Mutating a minibinder against a Rhodothermales T9SS type A sorting domain-containing protein

Target sequence: MPVRTLALVCLVVLASCDTADLQNDFLEEARRAPSGVTVTNANGAIISVDDDDWRTAPLFTGKVIVEPAYPNPVSGGLVTLPIRILQFDDVTGGLFVRAFNGSNQLITLAEALDTSSPGVYTISINPGLLSAVGLHRLFLQDFLGEIVSYGDLRIE

Starting binder, 66 residues: DYAEVRRLRREARAQIQPIVDRGEAPGATPEDREEARREIRALKAVLYRIYIRILEENDLPEGLAQ

Backbone model:
């Protein structure tokens, strides 16, 4: 018969994990509808900022910095997402840009698989894969789908 | 439910972190760092297959929204 002791239940409550809570909050924000873009020109200059875009998720603080995608809005052509890898870490060999398509399926738009050392990297994104104009939320994720960053892209 | 995926992510971080620490150690040589990278890539390949299996077994799409 079940001898589930109260002692087992009590042990589960001992962990305090501020970063995990902050990561969950970040994911909840990322799941919201797109709110606006950080506007950039073709050279990457920031014209206006949307406060929510391209922030680094709590689990990845100190490991990666994401800069605003450019050009944004985009009209034909590719979008560049600049990434700075700050140290050798668990994002080595696996960053993915994903977005929901018109069928509400999360699809991969681009990958950065060879991020094997600290440095500046770019991910080249093909917005044509979304097959739709308008405002789209892009997610930067690790190889197990953990949210690293997000930001909104306007396709014209 | 993504509970199994969240558990996998925690376990993956626990397994990868020691390898990262070796590659970042003050005395690590370029050869030490390259070996750490190879170990991480191999481990990630295994972990990714487990991740996909969990998604399939639970009828979950690859995604962050669930």
């Amino acid at each position: 018969m079940p001898v589930r002791t109260l002692a087992l239940v009590c042990l589960v409550v001992l962990a305090s994990c501020d970063t995990a809570d902050l990561q969950n909050d970040f994911l909840e924000e990322a799941r919201r509808a797109p709110s606006g873009v950080t506007v950039t020109n073709a050279n990457g200059a920031i014209i206006s900022v949307d406060d929510d875009d391209w922030r680094t998720a709590p689990l990845f603080t100190g490991k990666v910095i994401v800069e605003p995608a450019y050009p944004n809005p985009v009209s034909g052509g590719l979008v560049t997402l600049p990434i700075r890898i700050l140290q050798f870490d668990d994002v080595t060999g696996g960053l993915f840009v994903r977005a929901f398509n018109g069928s509400n399926q999360l699809i991969t738009l681009a990958e950065a698989l060879d991020t094997s050392s600290p440095g500046v990297y770019t991910i080249s994104i093909n917005p044509g894969l979304l097959s739709a104009v308008g405002l789209h939320r892009l997610f930067l994720q690790d190889f197990l789908g953990e949210i690293v960053s997000y930001g909104d892209l306007r396709i014209e | 439910d993504y509970a199994e995926v969240r558990r996998l992510r925690r376990e993956a971080r626990a397994q990868i972190q020691p390898i990262v620490d070796r590659g970042e150690a003050p005395g690590a040589t370029p050869e030490d760092r390259e070996e750490a990278r190879r170990e991480i890539r191999a481990l990630k390949a295994v972990l990714y297959r487990i991740y996909i299996r969990i998604l399939e077994e639970n009828d979950l799409p690859e995604g962050l929204a669930q």

All structures and outcomes here were computed, and none was tested experimentally.

The starting binder served as the working design. What Y48M/G63P/L64V did to predicted binding was weaken it greatly. Binder Tyr48, in helix 2, had rested on target Phe143. In the binder's tail, Gly63 had grazed target Leu106, and Leu64 had lain against target Leu27, Phe139 and Gln141. The variant had no reliable placement, so its contacts could not be read.

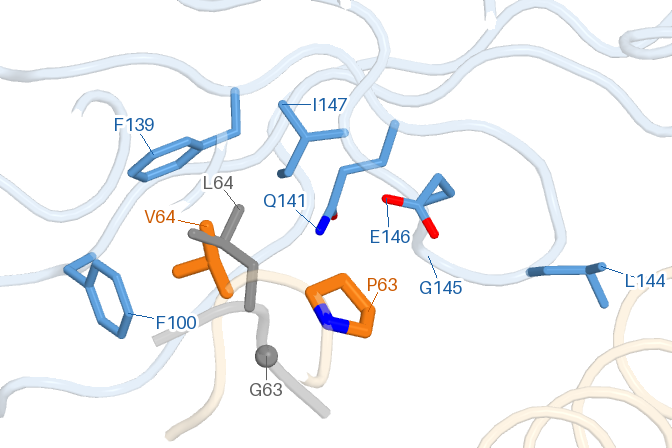
L64V and G63P near target Phe100, Phe139 and Gln141, with old side chains gray, new ones orange and target residues blue. Only one of the repeated predictions is pictured each time, with dashes for its possible hydrogen bonds; the text counts only contacts that most of the models share.

For V46E/L47F/L64V, the prediction in brief was much worse. Binder Val46 had made no lasting contact, while Leu47 had touched target Phe143. A bulkier ring at 47 may have fitted poorly, but without a dependable pose it could not be separated from the other mutations.

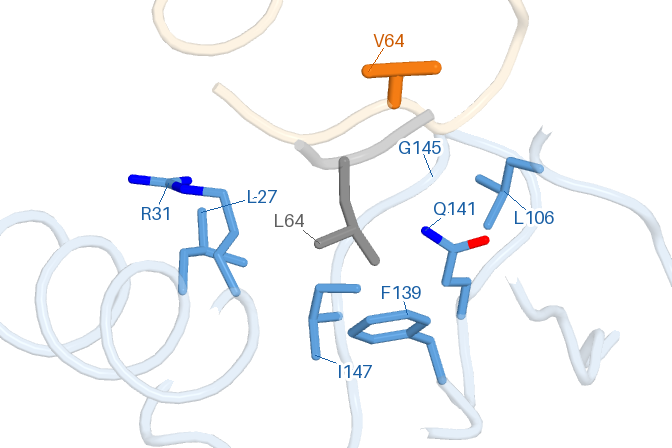
L64V near target Leu27, Arg31 and Phe139.

Given E24F/L47K/A65I, the design was expected to fall far short of the working design, and its placement was uncertain. Binder Glu24, in helix 1, had hydrogen-bonded to the backbone of target Phe88, which a phenylalanine side chain cannot do. Lys47 put a charge where leucine had met target Phe143. Binder Ala65 had only brushed target Arg31.

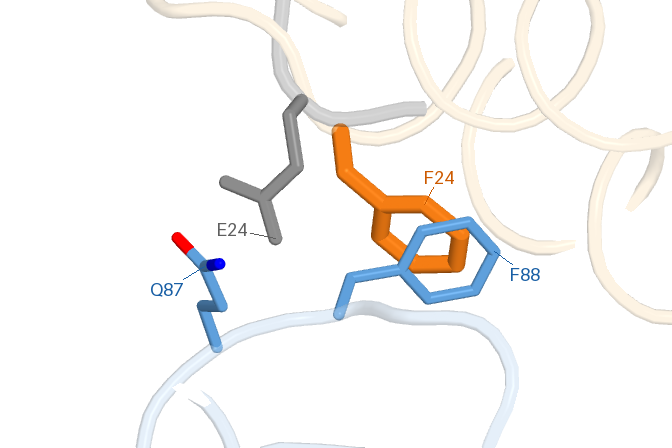
E24F, overlaid on the earlier pose, beside target Gln87 and Phe88.

Variant L47M/E62A/L64Q behaved in the model as a badly compromised binder, with no trustworthy pose. Alanine could not keep binder Glu62's salt bridge to target Arg98, and glutamine made position 64 polar where leucine had met greasy side chains. Either might have mattered, as might reshaping binder residue 47.

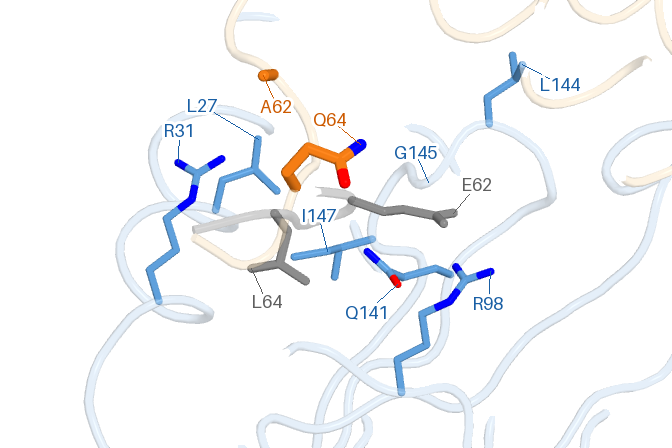
L64Q and E62A near target Leu27, Arg31 and Arg98.

R9L/E24Q/R37E sharply weakened predicted binding and left the pose unresolved. Binder Arg9, in helix 1, had hydrogen-bonded to the backbone of target Leu144 and Gly145, a role leucine cannot fill. Binder Glu24 and Arg37 had both leaned on target Phe88. Trading two arginines away may also have suited this acidic target poorly.

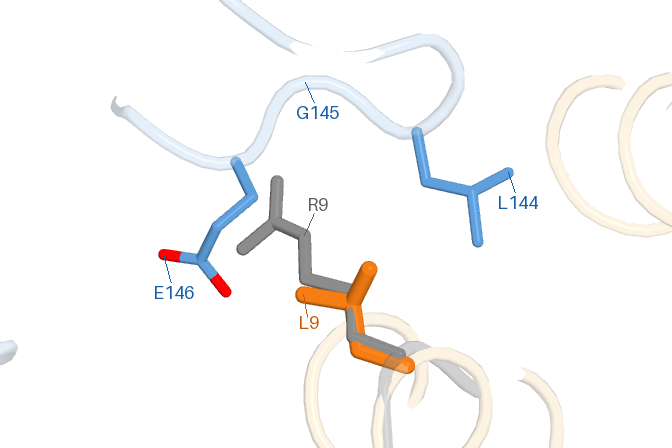
R9L, overlaid on the earlier pose, beside target Leu144, Gly145 and Glu146.

V20T/E24N/K44V could be summed up as far better in the prediction. Binder Val20 had touched target Phe88, whereas Thr20 lay against target Asp89 and hydrogen-bonded to it. Asn24 kept the bond to the Phe88 backbone without glutamate's charge. Binder Val44 gave up lysine's bond to the target Thr92 backbone but sat against Gly93 and Phe143. A hydroxyl for the aspartate and a compact nonpolar group for the ring plausibly both helped. This became the working design.

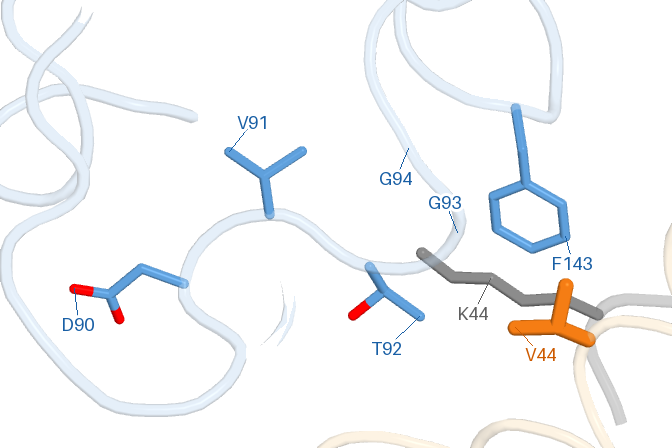
K44V beside target Thr92, Gly93 and Phe143.

With A12S/L64V/A65G, the design was expected to surpass the working design. Binder Ser12, like alanine, hardly reached target Leu144. Val64 kept the contacts leucine had by then with target Phe100, Leu106 and Phe139, and added Arg31. Gly65 formed a backbone-to-backbone hydrogen bond with target Gly145, where alanine had made no stable contact. Binder Gly63 gained a backbone bond to target Gln141 and binder Glu62 settled against Arg98 and Leu106, though binder Arg9 lost its bond to Gly145. Smaller residues perhaps let the tail lie closer. All three mutations were carried forward, including L64V, which had earlier appeared in losing combinations.

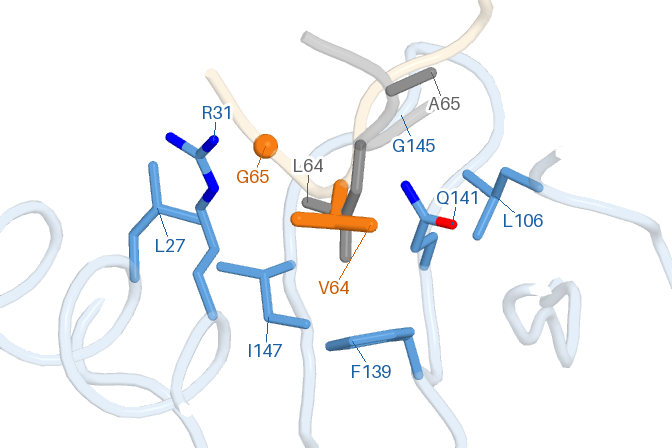
L64V and A65G near target Arg31, Leu106, Phe139 and Gly145.

Y48R/G63P/V64I was modelled as a poorer binder. Binder Arg48 exchanged tyrosine's packing on target Phe143 for a bond to its backbone, and brought a positive charge near target Arg98. Pro63 kept the bond to target Gln141, and Ile64 added a backbone bond to target Arg31. However, binder Gly65 lost its bond to Gly145 and binder Arg13 its salt bridge to target Glu146, which Arg9 took up. Repulsion and a disturbed tail may have outweighed the gains.

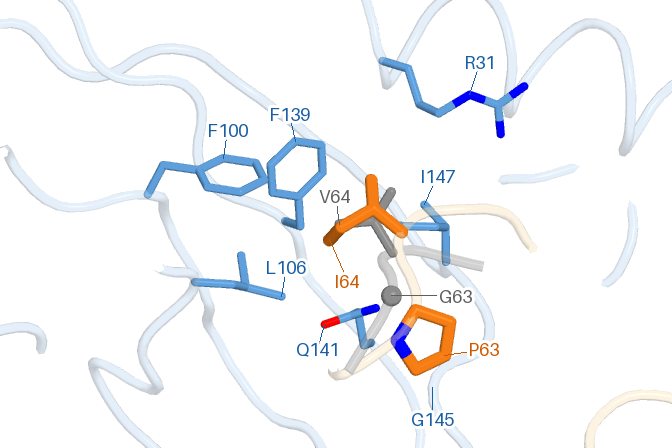
V64I and G63P near target Arg31, Phe100 and Gln141.

The computed effect of R9L/A36Q/Q66E was to weaken binding severely, with no credible pose. Leucine again removed binder Arg9's means of bonding to the target Leu144 backbone. Binder Ala36 had sat against target Phe88, where glutamine may have been too large. Binder Gln66 had touched target Arg31, but offering that arginine an acid did not rescue the design.

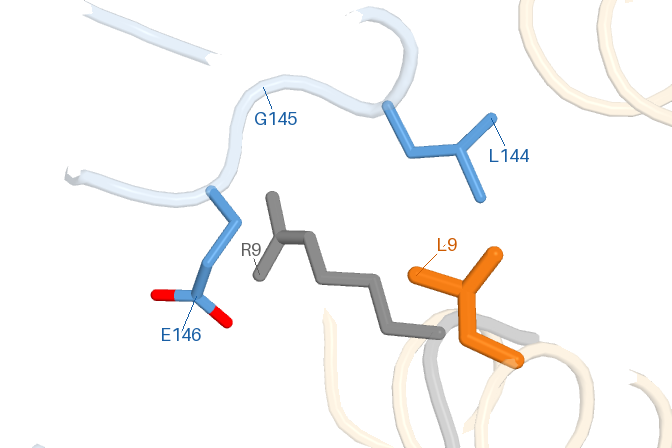
R9L, overlaid on the earlier pose, beside target Leu144, Gly145 and Glu146.

The short verdict on R9L/S12W/L47M was much worse predicted binding. Binder Leu9 and Trp12 both touched target Leu144, but the backbone bond from position 9 vanished, as did binder Leu8's contact there. Met47 no longer held target Phe143, and binder Arg13 switched its salt bridge from target Glu146 to Asp142. Extra nonpolar bulk apparently did not make up for these changes.

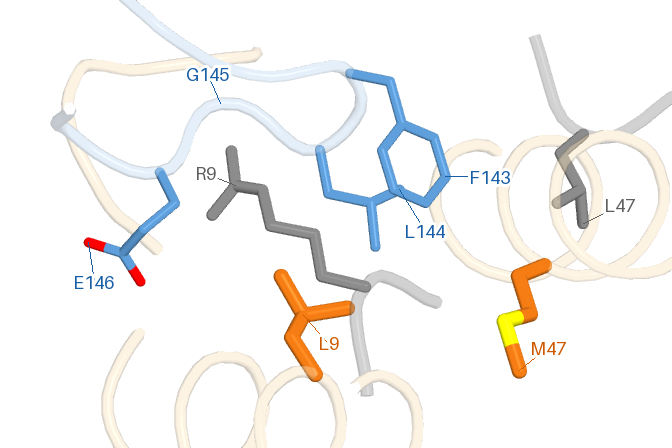
R9L and L47M near target Phe143, Leu144 and Glu146.

Given I40R/G63E/V64I, binding was expected to fall well below that of the working design. Binder Arg40 formed a salt bridge with target Asp89 but abandoned isoleucine's contact with Phe88. Glu63 paired with target Arg31 in place of the backbone bond to Gln141, while Ile64 kept valine's partners. Binder Tyr51 and Gly65 lost their bonds to the backbone of target Leu144 and Gly145. The new charge pairs seemed a poor trade for that close fit.

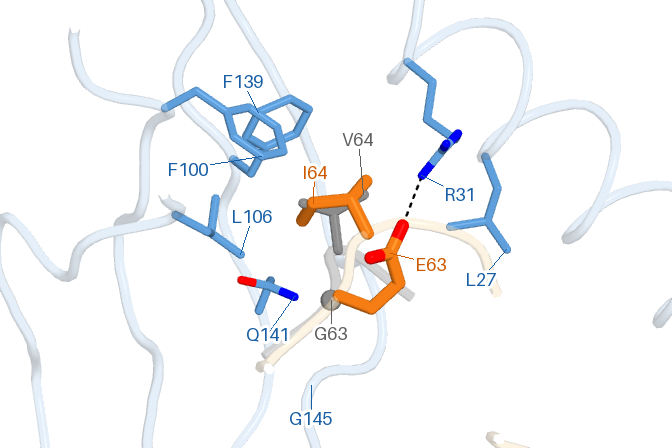
V64I and G63E near target Arg31, Phe139 and Gln141.

N24T/V44A/Q66S behaved as a greatly weakened binder in the prediction and could not be placed with confidence. Each mutation shortened a contacting binder side chain: Asn24 at target Phe88, Val44 at Gly93 and Phe143, and Gln66 at Arg31. The replacements may have lacked the reach.

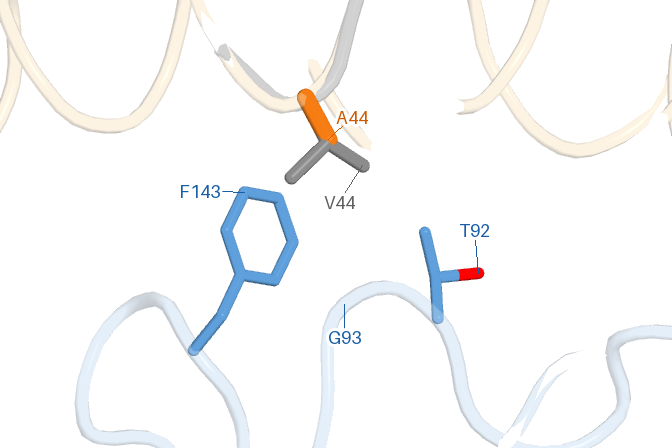
V44A, overlaid on the earlier pose, beside target Thr92, Gly93 and Phe143.

What R13K/G63K/V64L did was cut predicted binding drastically, leaving the pose in doubt. Binder Arg13 had touched target Leu59 and paired with Glu146, and lysine kept its charge but not its broad, flat tip. In the tail, Lys63 added bulk and positive charge not far from target Arg31, and position 64 returned to leucine. No single cause could be identified.

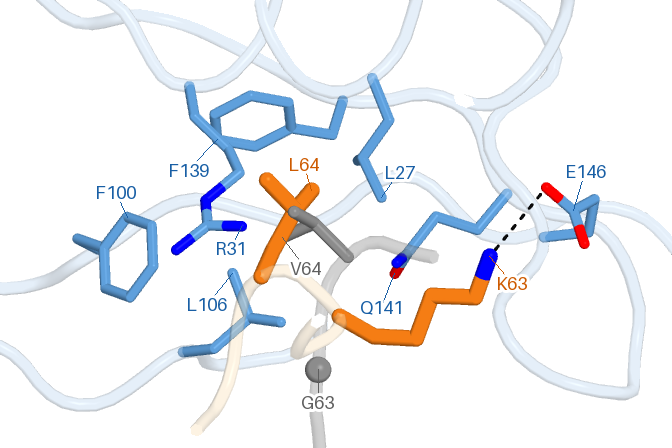
V64L and G63K near target Arg31, Phe100 and Leu106.

R37K/Y51F/E62K came out, in brief, far worse in the model. Binder Lys37 still touched target Phe88 and Ser116 but lost arginine's hydrogen bond to the serine. Phe51 stayed on target Leu144 without the hydroxyl that had bonded to its backbone. Reversing the charge at binder position 62 ended the salt bridge to target Arg98. The pose shifted and the tail lost its backbone bonds, suggesting that these polar contacts together had held the binder in register.

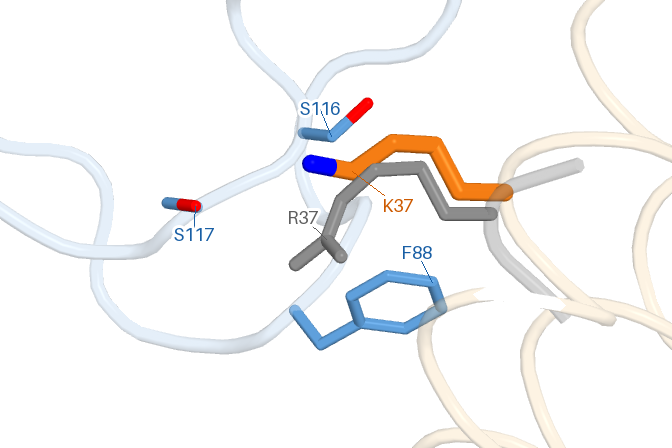
R37K beside target Phe88, Ser116 and Ser117.

With I40S/E62D/G63W, the design was expected to trail the working design. Binder Ser40 hydrogen-bonded to target Asp89 but left Phe88. Asp62, shorter than glutamate, scarcely reached target Arg98. Trp63 spread over target Arg31, Phe100 and Leu106, while binder Val64 lost the first two and Gly65 lost its backbone bond. The large ring appeared to displace its neighbor.

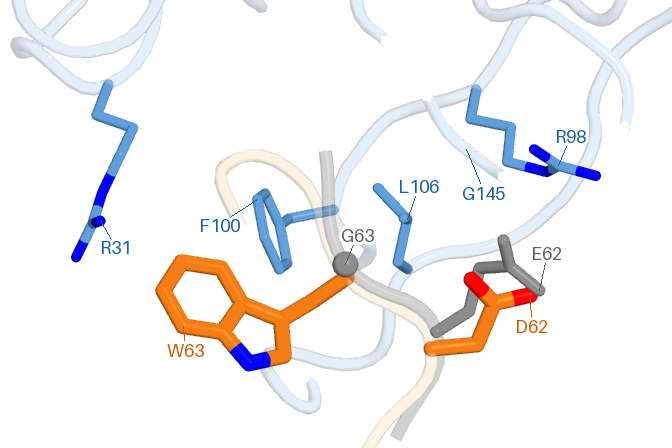
G63W and E62D near target Arg31, Arg98, Phe100 and Leu106.

L8N/R9P/G65L was modelled as a severely compromised binder. Binder Asn8 lost leucine's contact with target Leu144, and Pro9, a residue liable to distort a helix, lost arginine's hydrogen bond and only skimmed Leu144. Leu65 found target Leu27, Arg31 and Phe139, but the backbone bond to Gly145 disappeared and binder Val64 lost Arg31 and Phe100. New contacts from binder Arg10 evidently did not compensate.

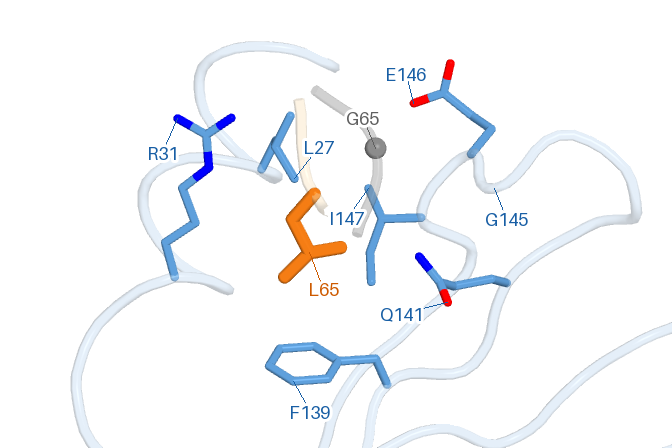
G65L near target Leu27, Arg31, Phe139 and Gly145.

The predicted effect of Q17E/V46E/G63S was to weaken binding. Binder Gln17 had only grazed target Lys63, and neither new glutamate made a lasting contact. Binder Ser63 kept the backbone bond to target Gln141. Elsewhere, binder Tyr51 lost its bond to target Leu144, and Glu62 its packing on Arg98 and Leu106. The mutated residues' own contacts did not explain the decline.

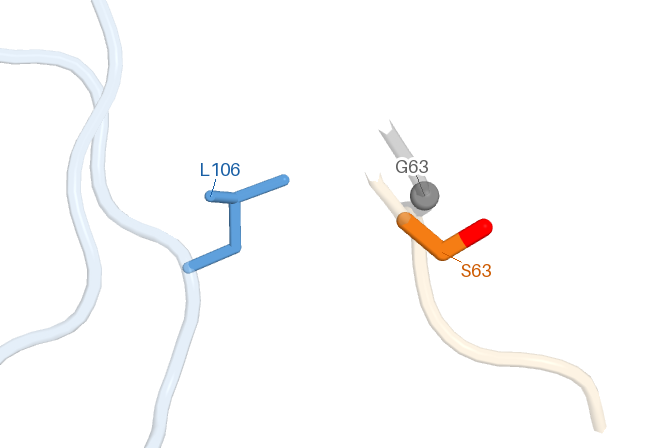
G63S beside target Leu106.

For R37L/V44H/Y48I, the computed verdict was much worse. Binder Leu37 kept arginine's packing but could not hydrogen-bond to target Ser116. His44 added target Thr92 to valine's contacts, and Ile48 still touched target Phe143. Binder Thr20 and Tyr51 lost their bonds to target Asp89 and Leu144, hinting that the new shapes had slightly unseated the helices.

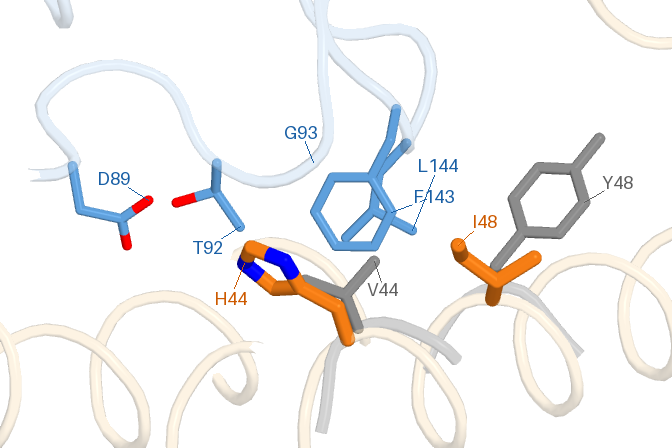
V44H and Y48I near target Thr92, Gly93 and Phe143.

The best design overall carried A12S/V20T/E24N/K44V/L64V/A65G. It was predicted to bind far better than the starting binder, with a confidently modelled interface.

Final sequence: DYAEVRRLRRESRAQIQPITDRGNAPGATPEDREEARREIRALVAVLYRIYIRILEENDLPEGVGQ

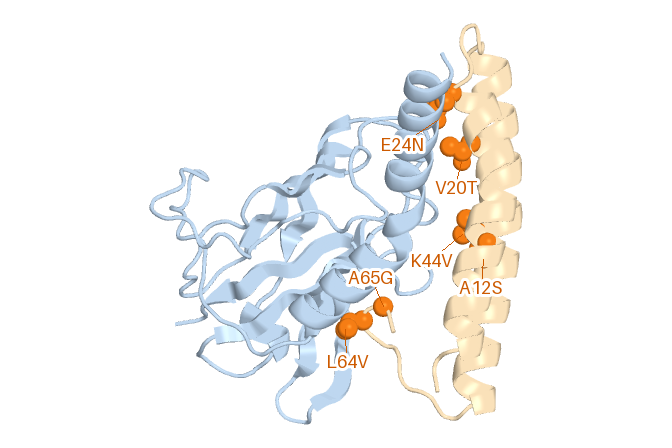
The final complex, with the target pale blue, the binder pale orange and side chains that differ from the start as orange spheres.

Because mutations were always made in groups, the preferences at single positions remained inferences. Around target Phe88 and Asp89, the predictions favored small, neutral hydrogen-bonding side chains at binder positions 20 and 24 (threonine and asparagine). Binder Ala36, Ile40, Arg33 and Arg37 enclosed the ring, with Arg37 also bonding to target Ser116. At target Phe143 and Leu144, they favored nonpolar cover from binder Leu8, Ile16, Val44, Leu47 and Tyr48. This was backed by hydrogen bonds from Arg9 and Tyr51 to the Leu144 backbone and a salt bridge from Arg13 to target Glu146.

In the binder's tail, the predictions favored a full-length glutamate at 62 for target Arg98, and a compact valine at 64 for target Arg31, Phe100, Leu106 and Phe139. Glycines at 63 and 65 bonded through their backbones to target Gln141 and Gly145. The predictions went against designs that enlarged those glycines, placed positive charge near target Arg98, replaced binder Arg9 or Leu47, or traded existing packing and backbone bonds for new salt bridges or extra bulk.